# Side-chain swaps in a minibinder against a bacterial HU domain protein

The starting design is a helical minibinder of 85 residues with no settled position on its target, a bacterial HU domain-containing protein. Every structure and effect described here comes from computational prediction, and none has been measured.

Target sequence: MGEQSVQSLLPRVVPGKTVDKQEMIEHIKERTGFHKSDIVAMLAEIEDTLLHFLKMGRPVRLEGIGLFTTSVRLNGEVKVHFRLETHLKEQLNLSGAYTGQIKNKNHIGKSLADLQQIAQSNGGSS

Starting binder sequence: SDDDKAIFYMSMYQGFFLTNRFKRNPTKKTEKKLLKYLKKAKKRLKKRGMTGKFKKMIREFAKYVKKVSPKLAKKLKKLVKKVKK

Folding the sequences together gives this model.
């Protein structure tokens, strides 16, 4: 067993299974009572509208979700940037609100020195 | 038409957003924003012959907020009753 680096001890999200289009649509349908076909069409119209304005270089705000902007690299590649709306950031960080799996969750709040010491202790394990 | 579909579904998106904002934070401000928007959506959708879709949308929003605000649910039901064919 080699020594663990401090990087391997940092808290990090363990992603759950990706919510695909079908699961998204069923969730919205159950919460709102809209027909599935209406929800599919709404999502498609949002996609079409987003692409339409981004191609024109216009930032797109999806109120309640965030802001999409574009930039260009020296090689001509257009990049898209996304900034989440503040209220969503705040809701995710309310005490107890985030329920996703976090690797090394017990290391949240520790100093770099604390983690370095833990890494040294773990390095002798087999 | 494609324009009519876009107008309806963007109205549904914004209406759902404002309804959800009210449900999370039921204040006079969030209620006023929702009702103001839905009254505009009513005129727009009626003009395009989508009164039935508007009525259905509003009934679902009323159900969605009923536990939080029976008063707002009542106002939304009144908005539907004033819509004629």
């Amino acid at each position: 067993m080699g020594e663990q680096s401090v990087q391997s001890l940092l808290p990090r999200v363990v992603p759950g299974k990706t919510v695909d289009k079908q699961e998204m649509i069923e969730h919205i349908k159950e919460r709102t009572g809209f027909h599935k076909s209406d929800i599919v069409a709404m999502l498609a119209e949002i996609e079409d509208t987003l692409l339409h304005f981004l191609k024109m270089g216009r930032p797109v705000r999806l109120e309640g979700i965030g802001l999409f902007t574009t930039s260009v690299r020296l090689n001509g590649e257009v990049k898209v940037h996304f900034r989440l709306e503040t209220h969503l950031k705040e809701q995710l960080n309310l005490s107890g609100a985030y329920t996703g799996q976090i690797k090394n969750k017990n290391h949240i709040g520790k100093s770099l020195a604390d983690l370095q010491q833990i890494a040294q202790s773990n390095g002798g394990s087999s | 038409s494609d324009d009519d579909k876009a107008i309806f579904y963007m109205s549904m998106y914004q209406g759902f957003f404002l309804t959800n904002r009210f449900k999370r934070n039921p204040t006079k401000k969030t209620e006023k924003k929702l009702l103001k928007y839905l009254k505009k959506a009513k005129k727009r959708l009626k003009k395009r012959g989508m009164t039935g879709k508007f009525k259905k949308m509003i009934r679902e929003f009323a159900k969605y907020v009923k536990k939080v605000s029976p008063k707002l649910a009542k106002k939304l039901k009144k908005l539907v009753k004033k819509v004629k064919k």

Each mutant carries one swap and is compared with the reference, meaning the best design so far. Swaps are always in the binder.

## M10->R

Compared with the starting design, does M10->R improve predicted binding?

Result: No, predicted binding is on a par. Arginine replaces a nonpolar methionine in helix 1 with a positive charge, but neither version docks reliably, so there are no contacts to compare. The starting design remains the reference.

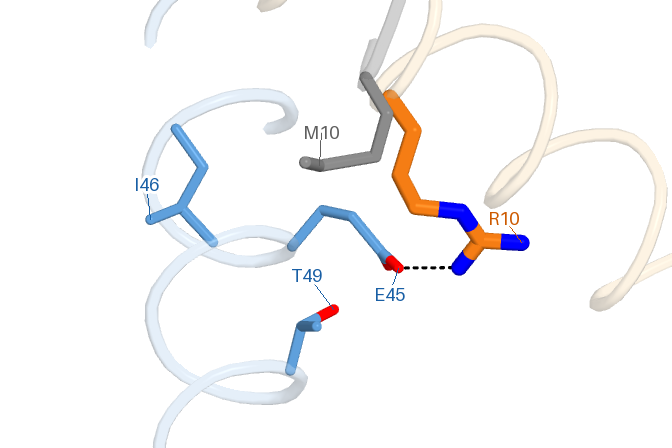
M10->R is shown with target E45, I46 and T49, with the old side chain in gray, the new one in orange and target residues in blue. In every panel, a dashed line is a polar contact in that particular model; the text counts only contacts that most of the models share.

## K56->I

If K56->I is made, is binding expected to suffer?

Result: No, it is expected to hold steady. Trading a charged lysine in helix 3 for a hydrophobic isoleucine leaves the binder's placement as uncertain as before, and the swap is not kept.

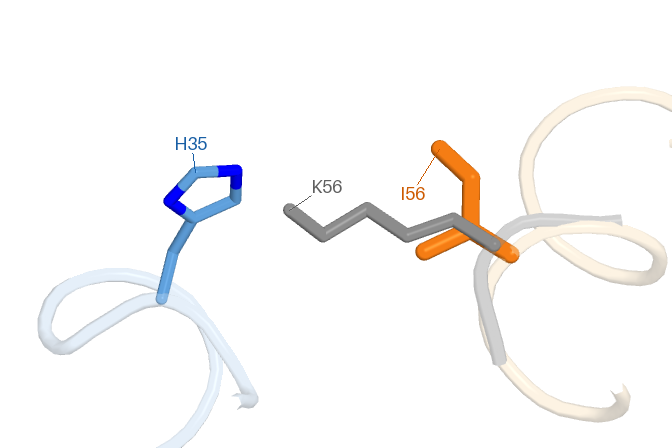
K56->I is shown with target H35.

## Y9->I

How does Y9->I change the binder's modelled engagement with the target?

Result: It weakens modelled engagement, so Y9 stays. Helix 1 gives up an aromatic ring and its hydroxyl for a smaller, branched side chain. With neither version firmly placed, no particular contact explains the decline.

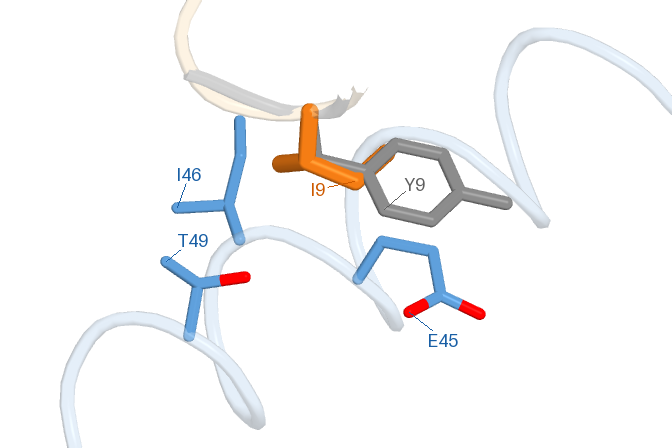
Y9->I is shown with target E45, I46 and T49, with the old binder laid onto the new pose.

## M12->N

True or false: the M12->N mutant is predicted to bind less tightly than the reference.

Result: True, it is predicted to bind less tightly, and M12 stays. Asparagine is shorter and more polar than methionine, so helix 1 may lose useful hydrophobic surface, though neither design has a pose dependable enough to show this.

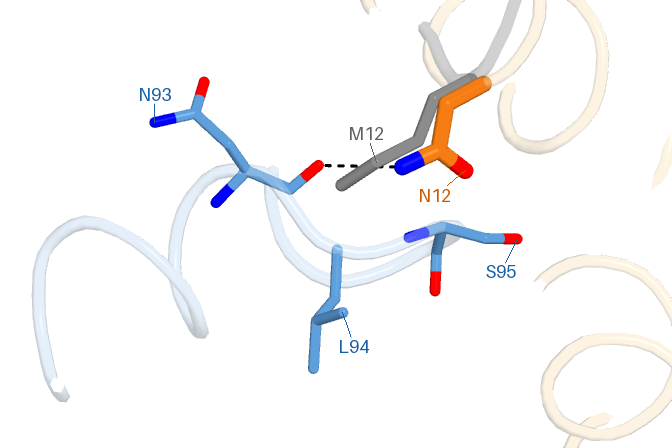
M12->N is shown with target N93, L94 and S95, with the old binder superimposed on the new pose.

## F17->V

Does F17->V strengthen or weaken the predicted complex?

Result: It strengthens the predicted complex. The binder now takes up a definite position, with V17 in helix 1 resting against target loop residues E63 and G64. A compact valine may fit beside this loop where a phenyl ring is too bulky. This mutant becomes the reference.

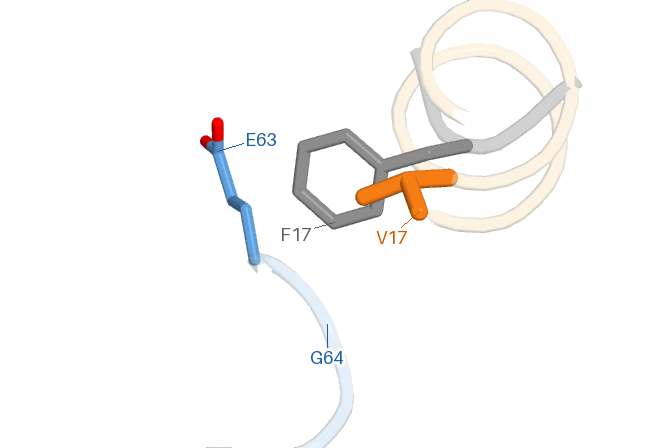
F17->V is shown with target E63 and G64.

## Y64->W

Does the Y64->W mutant have better computed binding than the reference?

Result: Yes, computed binding improves. In helix 3, Y64 lies against target R31 and T32 and hydrogen-bonds to R31, whereas tryptophan keeps only the contact with T32. Its broader ring may cover that spot better, but the contacts alone do not explain the gain. W64 is carried forward with V17.

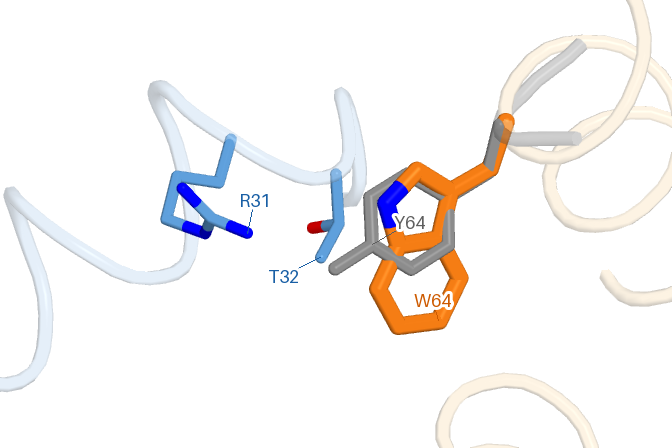
Y64->W is shown with target R31 and T32.

## M10->R alongside V17 and W64

If M10->R is made in the present reference, does predicted binding suffer?

Result: Yes, predicted binding suffers badly, and M10 stays. Methionine nestles against target E45 and I46, and arginine trades that packing for a salt bridge to E45. Binder K53 also gains a salt bridge to target D38, while binder Y13 loses its hydrogen bond to the backbone of target E63.

The new charge pairs apparently cannot repay those losses. The same swap may have been harmless in the starting design because there was no settled interface to disturb.

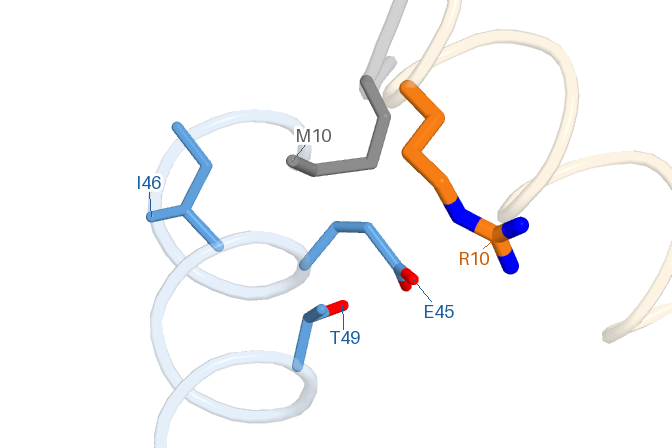
M10->R is shown with target E45, I46 and T49.

## Y9->V

What does Y9->V do to modelled engagement?

Result: It greatly weakens modelled engagement and is dropped. Y9 hydrogen-bonds to target D38 and lies along D38, A41, M42 and E45 on a target helix. Valine lacks the hydroxyl and is probably too short to span that surface, and the binder no longer finds a clear position.

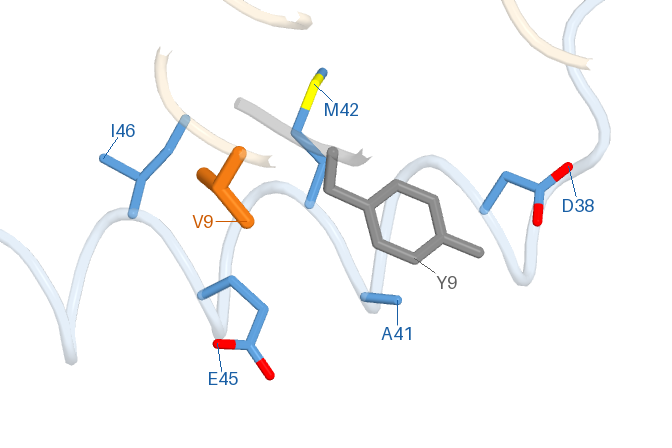
Y9->V is shown with target D38, A41, M42, E45 and I46.

## F16->Q

True or false: F16->Q gives looser predicted binding than the reference.

Result: True, predicted binding is much looser, so F16 stays. This helix 1 ring sits in a largely hydrophobic patch formed by target I28, T32, F34 and M42. With glutamine the docking becomes uncertain, suggesting that a polar amide is a poor substitute on so oily a surface.

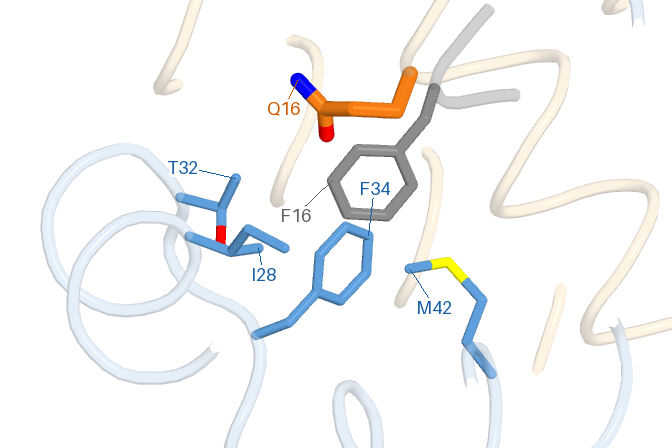
F16->Q is shown with target I28, T32, F34 and M42.

## E60->Q

Is the computed complex stronger or weaker with E60->Q?

Result: The computed complex is far stronger. E60 in helix 3 only leans on target F34. Glutamine keeps that contact, adds packing against target H35, and hydrogen-bonds to the H35 backbone, the H35 side chain and target D38. Binder W64 now reaches target F34 as well.

Glutamine is about the size of glutamate, but it is neutral and can donate hydrogen bonds, which probably makes it a better neighbor for the acidic D38. Q60 joins V17 and W64 in the reference.

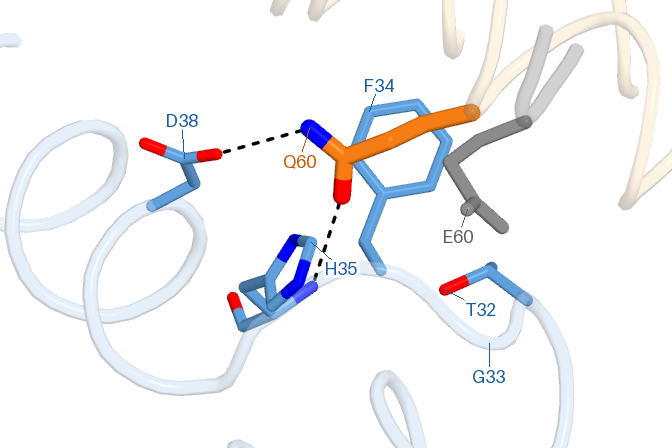
E60->Q is shown with target T32, G33, F34, H35 and D38.

## M57->H

Relative to the reference, does M57->H improve predicted binding?

Result: No, predicted binding declines steeply, and M57 stays. This helix 3 methionine only grazes target F34, whereas histidine presses against F34 and hydrogen-bonds to target D38. However, binder Q60 loses its packing with target H35 and its hydrogen bonds to D38 and the H35 backbone. Histidine seems to compete with Q60, gaining contacts at the expense of more valuable ones.

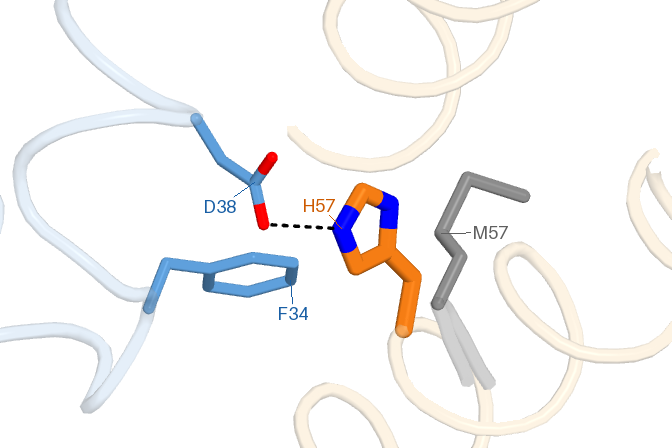
M57->H is shown with target F34 and D38.

## V17->L

Would V17->L be expected to harm binding?

Result: Yes, binding is expected to suffer, so V17 stays. Both side chains touch target E63, but with leucine, binder Y13 loses contact with target I65 and binder Q14 loses its hydrogen bond to E63. Together with the earlier phenylalanine, this suggests that larger residues here keep helix 1 from seating well against the target loop.

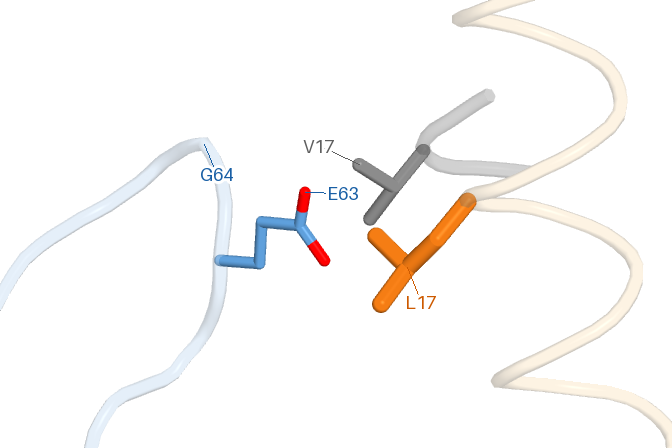
V17->L is shown with target E63 and G64.

## D2->S

How does D2->S affect predicted engagement?

Result: It leaves predicted engagement essentially unchanged. Neither aspartate nor serine makes lasting contact with the target from the beginning of helix 1, which is probably why removing the charge matters little. The reference keeps D2.

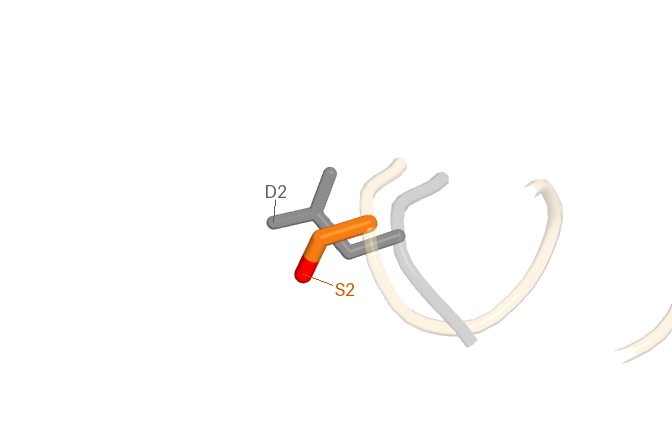
D2->S is shown with no target residue close enough to draw.

## Y9->R

True or false: the Y9->R mutant is modelled as binding less tightly than the reference.

Result: True, modelled binding is far weaker, and Y9 stays. Without the tyrosine's hydrogen bond to target D38 and its packing along D38, A41, M42 and E45, the binder has no reliable placement. Arginine might seem a good match for the acidic residues, but this result and those for isoleucine and valine suggest that the site favors a flat ring tipped with a hydroxyl.

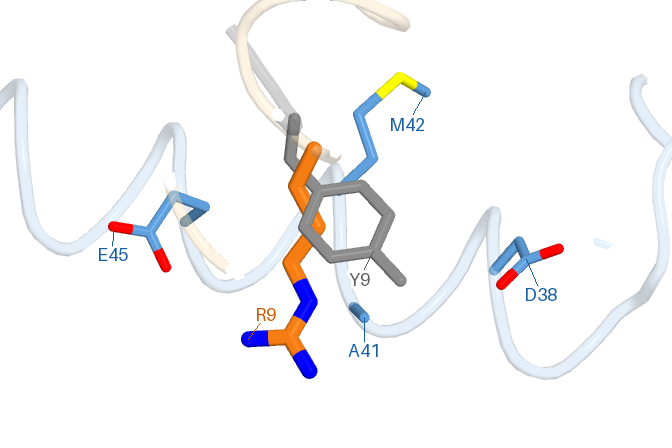
Y9->R is shown with target D38, A41, M42 and E45.

## M50->L

Does M50->L strengthen or weaken the modelled complex?

Result: It does neither, as modelled strength is about the same. Neither methionine nor leucine at this helix 3 position holds a contact with the target. Binder M10 picks up packing against target E45, with no evident benefit, and the swap is not kept.

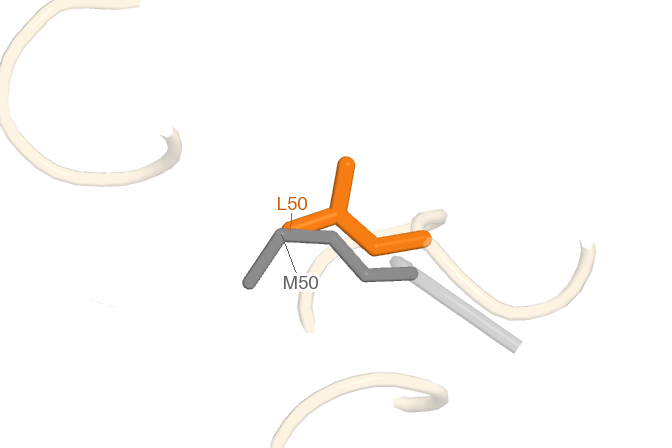
M50->L is shown with no target residue near enough to include.

## Y13->L

Does the Y13->L mutant improve on the reference's computed binding?

Result: No, computed binding falls sharply, so Y13 stays. From helix 1, its ring meets the hydrophobic target residues M42, I46 and I65, and it hydrogen-bonds to the backbone of target E63. With leucine the binder loses its defined position. Hydrophobicity alone appears insufficient, although this swap cannot separate the value of the ring from that of the hydroxyl.

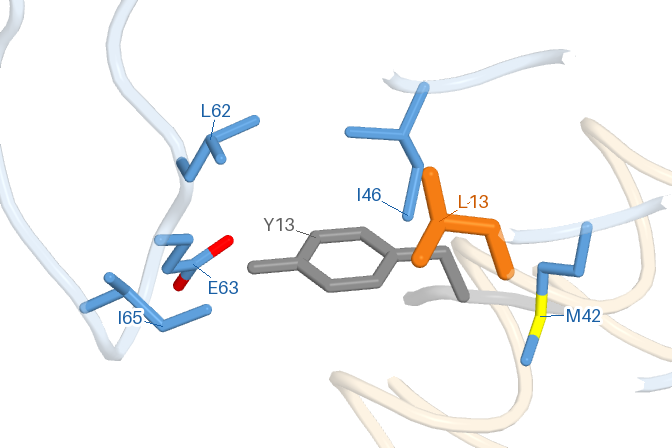
Y13->L is shown with target M42, I46, L62, E63 and I65.

## R21->E

If R21->E is made, does predicted binding suffer?

Result: No, predicted binding holds steady. R21 in helix 1 touches target E63 and forms a salt bridge with it, whereas glutamate puts a like charge nearby. The contacts do not explain why this reversal costs so little, though water may screen the charges. The reference keeps R21.

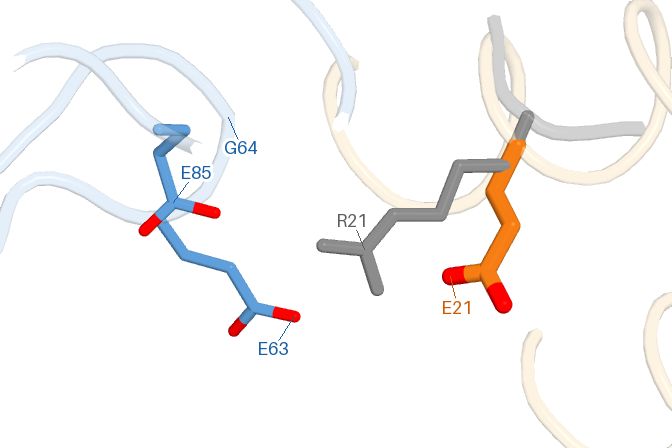
R21->E is shown with target E63, G64 and E85.

## The design with F17->V, Y64->W and E60->Q

The best design overall combines F17->V, Y64->W and E60->Q. It is predicted to bind far better than the starting design, with a well-defined interface built from helices 1 and 3.

Final binder sequence: SDDDKAIFYMSMYQGFVLTNRFKRNPTKKTEKKLLKYLKKAKKRLKKRGMTGKFKKMIRQFAKWVKKVSPKLAKKLKKLVKKVKK

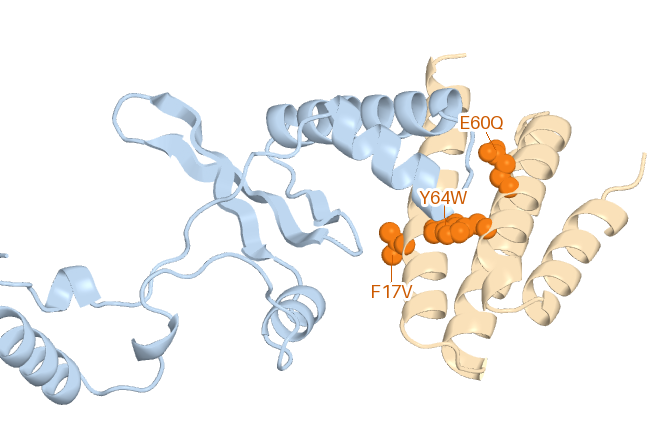
The whole final complex is shown with the target in pale blue, the binder in pale orange and the side chains that differ from the start as orange spheres.

## What does this target want from a binder?

The predictions favor an aromatic face on binder helix 1. Y9 lies along the target helix and hydrogen-bonds to target D38, Y13 links target M42, I46 and I65 to the E63 backbone, and F16 covers the patch around target I28 and F34. Nonpolar methionines support them, with binder M10 against target I46 and binder M12 against target F34, D38 and M42. At binder position 17, compact valine fares better than leucine or phenylalanine.

On helix 3, the predictions favor a neutral amide at position 60, able to hydrogen-bond with target H35 and D38, and tryptophan at position 64. In the final model, binder W64 rests on target T32 and F34 and hydrogen-bonds to the backbone of target R31, while binder F61 also meets F34.

The predictions argue against replacing the helix 1 aromatics with smaller or polar side chains, trading packing at binder position 10 for a salt bridge, or adding a contact at position 57 that disrupts Q60. The swaps tried at binder positions 2, 21 and 50 make little difference, as does the one at 56, tested only before the binder has a settled pose. Overall, the modelled interface rewards close packing and well-placed hydrogen bonds more than added charge pairs.